The starting design is a nanobody (VHH) against a chlorite dismutase family protein from Leucobacter. It lies with its framework and CDR loops along an arginine-rich helix of the target, while CDR3 reaches a neighbouring strand. All structures and effects on binding described here are computed rather than measured, resting on how a structure prediction model judges the interface.

Target sequence: MSDPAFDLAPVSAAPEAQVEPDGPELLFSLFATFRVSSSHPVVLDGRDVPGIVRELEDVARELDDEGVVLRGWYDVSGVRSDADLLVWLQGIAPEDLQWSLRQLRRTALLAPLIRTWGALGIVVDDAGSVVEASTDPLVDTAPRQWLSITTATAHPGTVRAVSGDVTVQVAAAHGVGDADWIVTHEADELAWIVNHLRDAGDGSARLGVLAGRLVDPAEIIEVLQ

Starting nanobody: QVQLQESGGGLVQAGGSLRLSCAASGSIPSIWDLTWYRQAPGKQREWVATMDSRGKTEYASSVEGRFTLSRDNAKNTVYLQMNSLKPEDTAVYYCNLDDLVEDYWGQGTQVTVSS

Folding the sequences together gives this model.
């Protein structure tokens, strides 16, 4: 008999969540946006800027050691009034993603920021089946220069694409937040994403669209100015 | 929708103690982190301590050993017991609840530690 309540955290969340040796590992995508607070600005005066950047890089390495991939940081400033910076995380457990976001938010660079939006979904294939995290080809791809995230209440009809000019990932988010579907488009040129979305047609089920440019950790300071 | 209310701030002499409370109401998710941050005038907000929904706690090195998180599940309240207070602990303390999708903040409570 384990300890009261805490150690027994509703076990119904655990029984079929345990992966058999031959069963699939789920792949989750987590997106979070942050903005600079007008009341609580980022203060770098007297700070070791290279050390602040290194702290963020060290956290990304720590996440990776725990099986959480930080796929990228994105400059979303100027695109939406409620966000400046976006992070994209991938992992096999929501608890690890929660822990990862906590580690990032403890850093000197992110602690003063306001988190403005988040989305979490399970990556699926074209048949709507969950993908196997250990064998999914998108897990090992490098991030592309531009990212677009579309959220929707109905399946957008978008076909997953693992190669070509535009890379597309689809995730199911039913019951997690306001959206049922999260679709990412990545490309080396923003125009390729715009053309792809225009050619794909009807956006009537969309709740929102967010676009961003990939930045390295050193560039984040400029985004937050 | 979650609402957070901090209380328990005030003026205390160095070496003294205060207990802050963060009371949560509304639709509280089953997976969450509750975090205390603080911000002193002219400085950026910094992390102080976090409790997850399972009760696991972690502390910033500057407060470890002096500050303790606890909770009362019946009241949906997390407490920050602050002992051996120092003037550098003077700040507005904010509680934050994060459920992976949504991020909720209280309005903050002032803690002032006099020399």

Numbering runs sequentially along each chain, without an antibody scheme. Binder residues D33, E58, D98 and D103 form salt bridges that between them engage target R102, R105, R106 and R115. Binder L100 rests against target L30, P94 and Q98, and framework residues Q39, Q44 and R45 hold the target loops around H40 and P112.

The first variant changes E to K at position 58 and E to T at position 102. Binder E58 forms salt bridges with target R102 and R106, whereas binder E102 only grazes target R115. The variant ranks lower, so the starting design remains the running best. No reliable pose emerges. A lysine facing arginines is plausibly repelled, but the two substitutions cannot be judged separately.

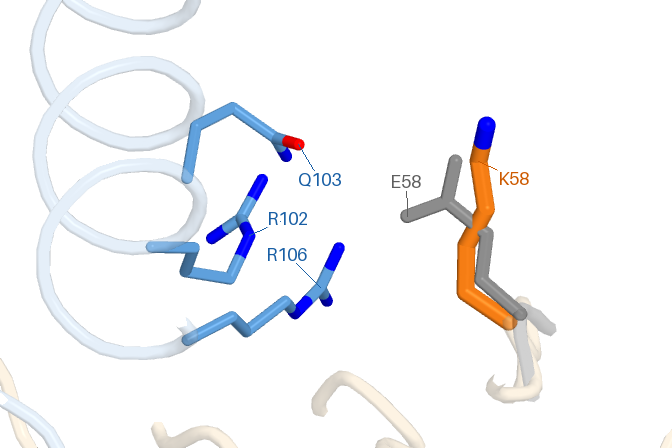
E to K at position 58 near target R102, Q103 and R106, with the old side chain gray, the new one orange and target residues blue. In every panel, a dashed line is a polar contact in that particular model; the text counts only contacts that most of the models share.

The next variant changes D to T at position 52 in CDR2, where the aspartate makes marginal contact with target R102. Predicted affinity rises sharply, and this becomes the running best. Threonine is just as peripheral, but the pose shifts: binder D33 and the L100 backbone gain hydrogen bonds to target Q98, and binder R54 pairs with target E95, while some framework hydrogen bonds disappear. The benefit may come from this resettling, since the contacts at position 52 do not explain it.

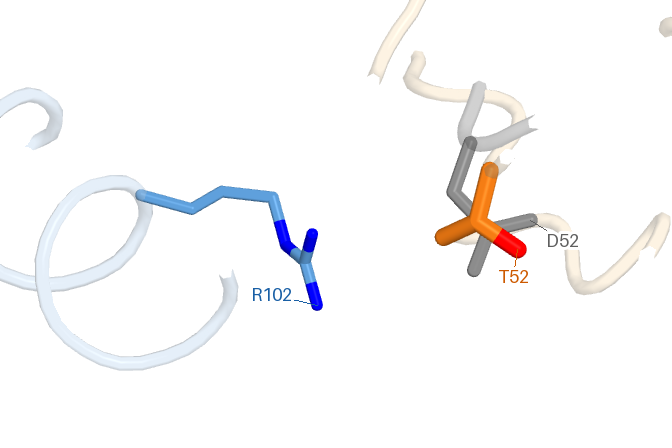
D to T at position 52, beside target R102.

In CDR3, V to N at position 101 replaces a valine that now lies against target G118, A119 and L120. The result is a much poorer predicted binder, and valine stays. The variant cannot be placed with confidence. Probably this nonpolar stretch of strand offers an amide little in return for shedding its water.

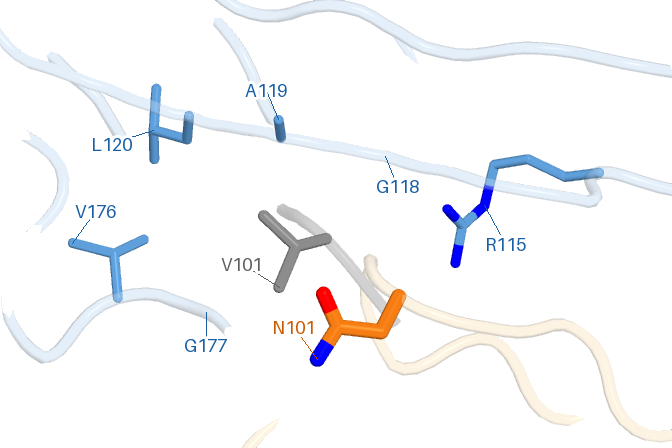
V to N at position 101, with target G118, A119, L120 and V176.

Substituting D to S at position 99 alters a residue that meets target R115 through a backbone hydrogen bond. The predicted effect is positive, and S99 joins T52 in the running best. The serine only brushes target Q98, and binder L100 loses its contact with target L30, so the contacts give no clear reason for the gain.

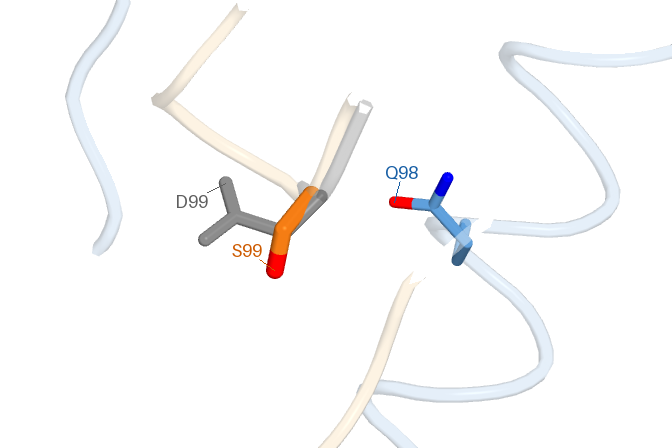
D to S at position 99 near target Q98, with the old binder laid onto the new pose.

In CDR1, I to D at position 31 replaces a side chain nestled against target P94, E95 and Q98. Predicted affinity falls steeply, and the substitution is dropped. Aspartate makes a backbone hydrogen bond to target Q98 but none of the former packing, and binder V101 loses touch with target L120. The likely cost is that of exchanging a nonpolar contact for a negative charge near target E95.

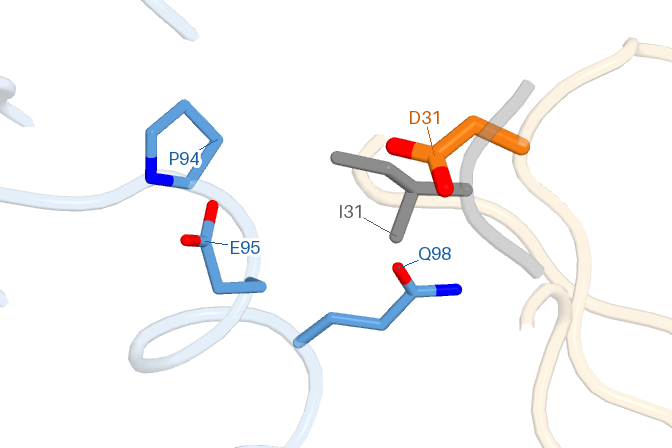
I to D at position 31, with target P94, E95 and Q98.

A double variant combines T to W at position 52 with D to S at position 98. Binder T52 scarcely reaches target R102, while binder D98 hydrogen-bonds to target Q98 and forms a salt bridge with R105. The pair is predicted to stabilize the complex, and both are carried forward. The tryptophan spreads across target Q98, W99 and R102, and the serine hydrogen-bonds to target R105 and R115 while keeping the backbone bond to Q98. In the shifted pose, target R102 leaves binder E58 and bonds with T35 and Y37. The broad indole ring and the compact hydroxyl could each contribute, and this variant does not separate them.

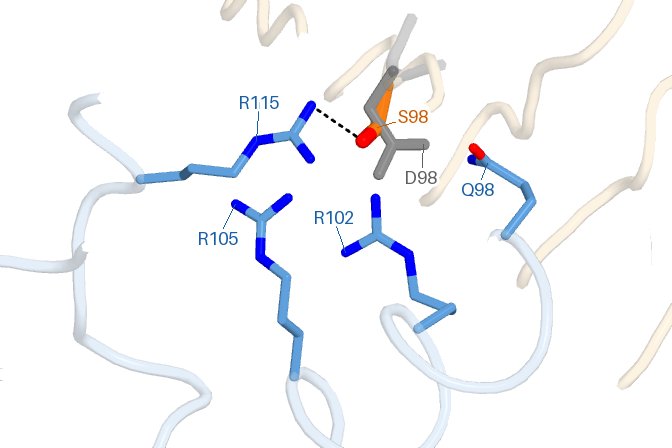
D to S at position 98, among target Q98, R102, R105 and R115.

The substitution W to Y at position 32 concerns a residue in glancing contact with target Q98. The variant ranks about the same, and W32 is retained. Tyrosine makes the same faint contact, suggesting that neither ring adds much to the interface.

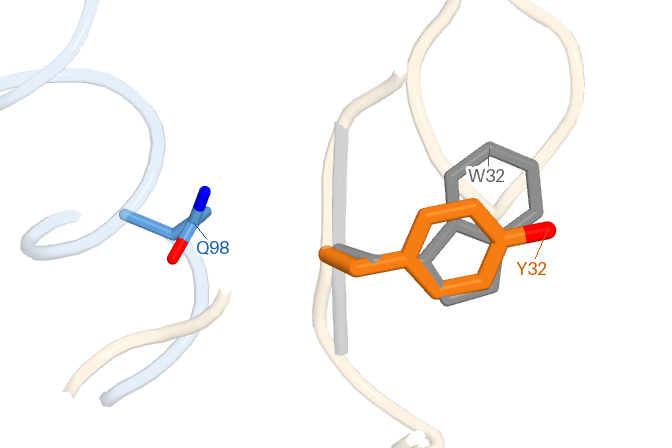
W to Y at position 32, beside target Q98.

Changing W to V at position 52 replaces the ring that covers target Q98, W99 and R102. This variant ranks lower, leaving the running best as it is. Valine hardly reaches target R102, which gives up binder T35 and Y37 and returns to E58 as the pose shifts. Because binder S98 is still present, the comparison supports a contribution from tryptophan itself, probably through covering helix surface that a short side chain cannot span.

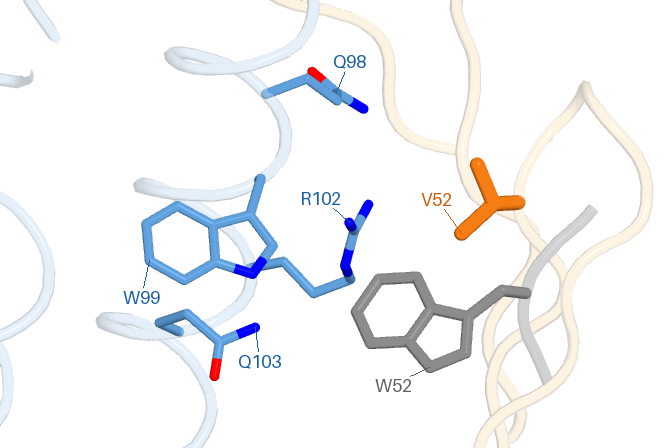
W to V at position 52, with target Q98, W99, R102 and Q103.

Next, S to D at position 99 restores the original residue where serine now has a backbone hydrogen bond to target R115. Predicted affinity is essentially unchanged, and serine stays. Aspartate keeps that bond, which needs no particular side chain. The earlier advantage of serine therefore seems to depend on the surrounding sequence or pose.

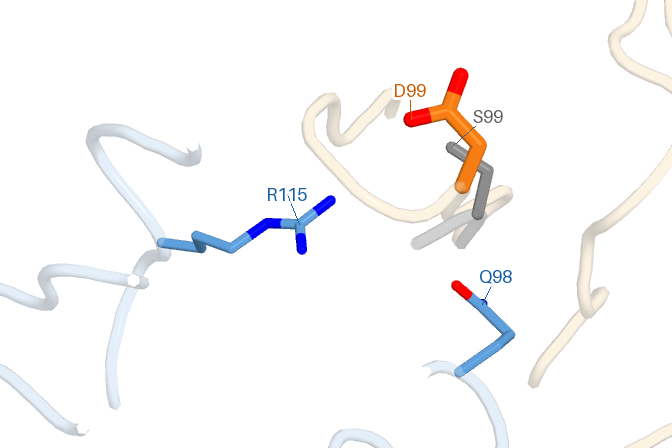
S to D at position 99, near target Q98 and R115.

The substitution L to E at position 100 affects a leucine that sits against target P94, L97 and Q98, with backbone hydrogen bonds to Q98 and R115. It is predicted to destabilize the complex strongly and is not kept. The model finds no dependable pose. A reasonable inference is that burying a carboxylate in this largely nonpolar patch is costly.

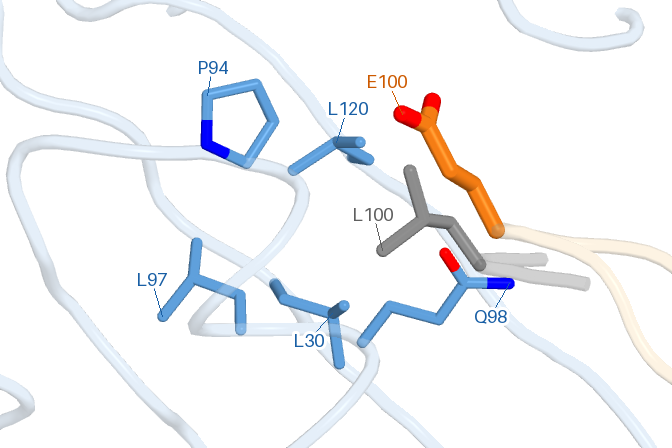
L to E at position 100, among target L30, P94, L97, Q98 and L120.

Another variant pairs I to T at position 31 with D to I at position 103. Binder I31 contacts target P94, E95 and Q98, and binder D103 forms salt bridges with target R105 and R115. The predicted effect is strongly negative, so neither is adopted. With no trustworthy pose, the cause is uncertain: reduced packing, lost charge pairing or both may be responsible.

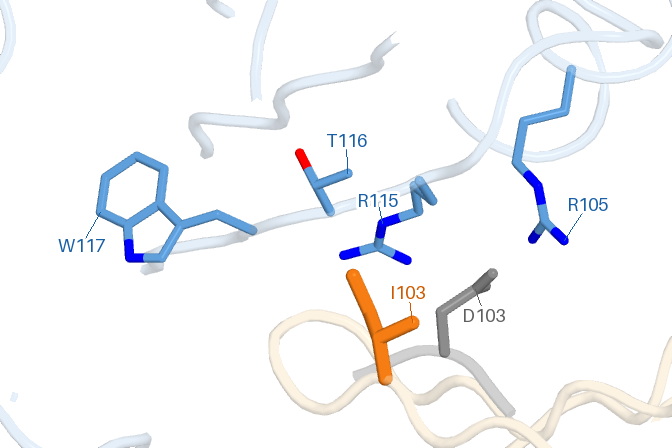
D to I at position 103, with target R105, R115, T116 and W117.

Within CDR3, N to D at position 96 is combined with S to N at position 98. Binder N96 hydrogen-bonds to target R102, and binder S98 to target Q98, R105 and R115. The variant ranks far lower than the running best and is set aside. The aspartate gains a salt bridge to target R105, but the new asparagine only skims Q98 and R105, and binder T35, Y37 and Q44 lose contacts. The added charge pair apparently cannot make up for the disrupted hydrogen bonds, though neither substitution can be blamed alone.

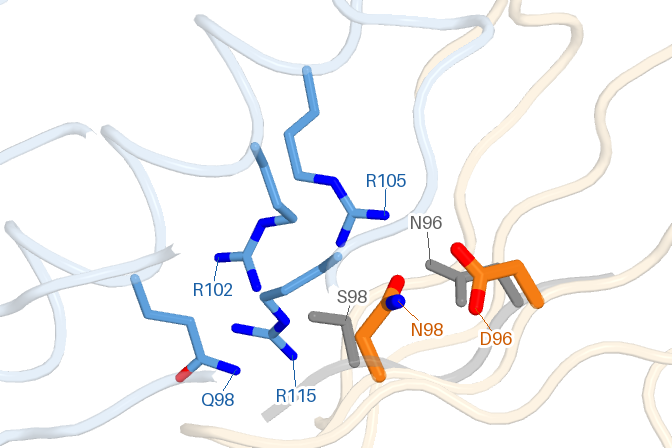
N to D at position 96 and S to N at position 98, with target Q98, R102, R105 and R115.

With L to I at position 100, the leucine touching target P94, L97 and Q98 gives way to its isomer. The predicted effect is neutral, and leucine remains. Isoleucine leans on target L30, P94 and L120 and preserves the backbone hydrogen bonds, so one set of nonpolar contacts seems to stand in for another.

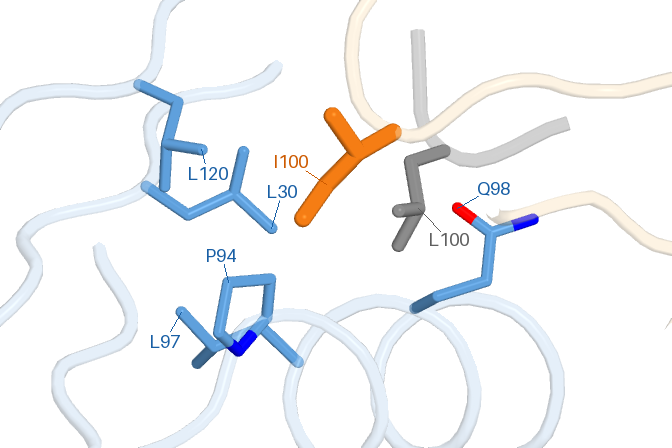
L to I at position 100, among target L30, P94, L97, Q98 and L120.

The substitution S to E at position 99 replaces the serine whose backbone bonds to target R115. This is a comparable predicted binder, and the running best is unchanged. The backbone bond persists, although binder L100 slips off target L97. In this setting the side chain at position 99 appears to matter little.

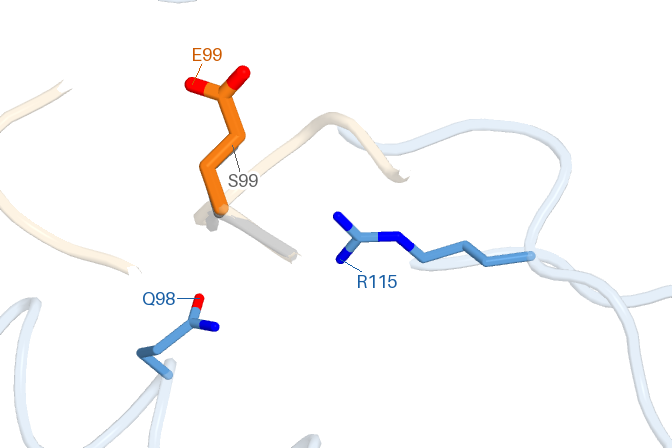
S to E at position 99, near target Q98 and R115.

Changing L to A at position 100 shortens the side chain that meets target P94, L97 and Q98. Predicted affinity holds roughly level, and leucine is kept. Alanine touches target L120 and retains the backbone bond to R115, while binder I31 and D33 lose some packing. Bulk thus seems dispensable here, which points to charge as the likelier problem with glutamate.

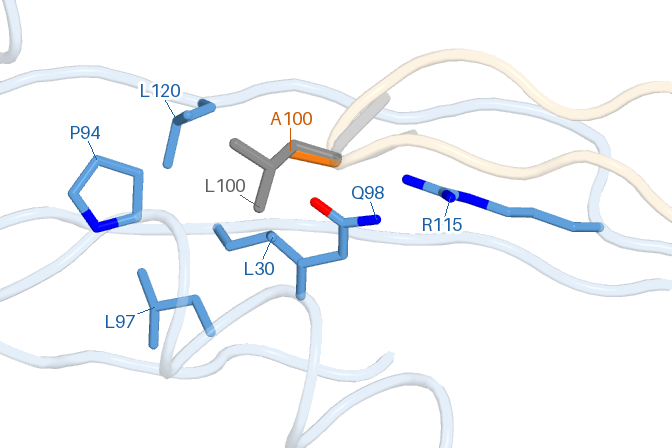
L to A at position 100, with target P94, L97, Q98, R115 and L120.

A further variant joins S to G at position 30 with D to N at position 103. Binder S30 has no consistent target contact, whereas binder D103 pairs with target R105 and R115. Predicted affinity drops greatly, and both substitutions are discarded. No pose is predicted with confidence. Asparagine keeps the shape of aspartate without its charge, making the lost salt bridges a likely cause, but glycine could also loosen CDR1.

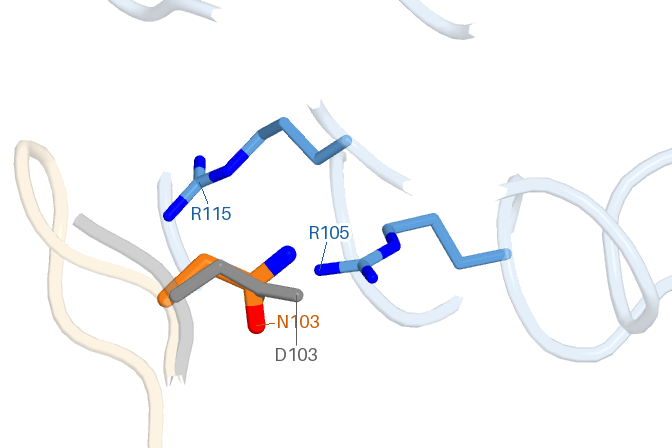
D to N at position 103 near target R105 and R115, with the variant laid onto the earlier design's pose.

The best design overall differs from the start by D to W at position 52, D to S at position 98 and D to S at position 99. It ranks far higher than the starting design, and its interface is predicted with confidence.

Final nanobody: QVQLQESGGGLVQAGGSLRLSCAASGSIPSIWDLTWYRQAPGKQREWVATMWSRGKTEYASSVEGRFTLSRDNAKNTVYLQMNSLKPEDTAVYYCNLSSLVEDYWGQGTQVTVSS

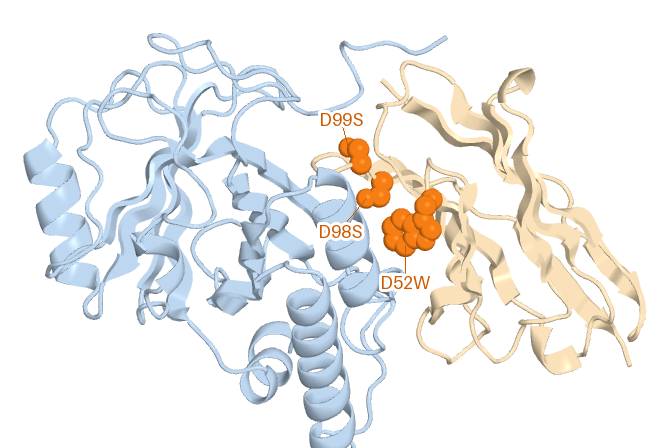
The whole final complex, with the target pale blue, the binder pale orange and the side chains that differ from the start as orange spheres.

The predictions favor a binder that combines nonpolar packing with well-placed polar partners for the target's arginines. On the binder, packing comes from a large aromatic at position 52 and isoleucine at 31 against the helix, and from valine at 101 against the strand. Binder D33, E58 and D103 supply salt bridges, while T35, Y37, N96 and S98 supply hydrogen bonds. The preferences for asparagine at 96, serine at 98 and an acid at 103 rest only on paired substitutions. The CDR3 backbone holds target R115, and framework Q39, Q44 and R45, which are never varied, hold the target's loops.

Binder position 100 accepts leucine, isoleucine or alanine, position 32 tryptophan or tyrosine, and position 99 serine or an acid in the final setting. The predictions disfavor acids at 31 or 100, a polar amide at 101, a small residue at 52 and, less certainly, lysine at 58 or loss of the charge at 103. Although this site is rich in arginine, negative charge appears to help only in particular places, and the best predicted binder has three fewer aspartates than the start.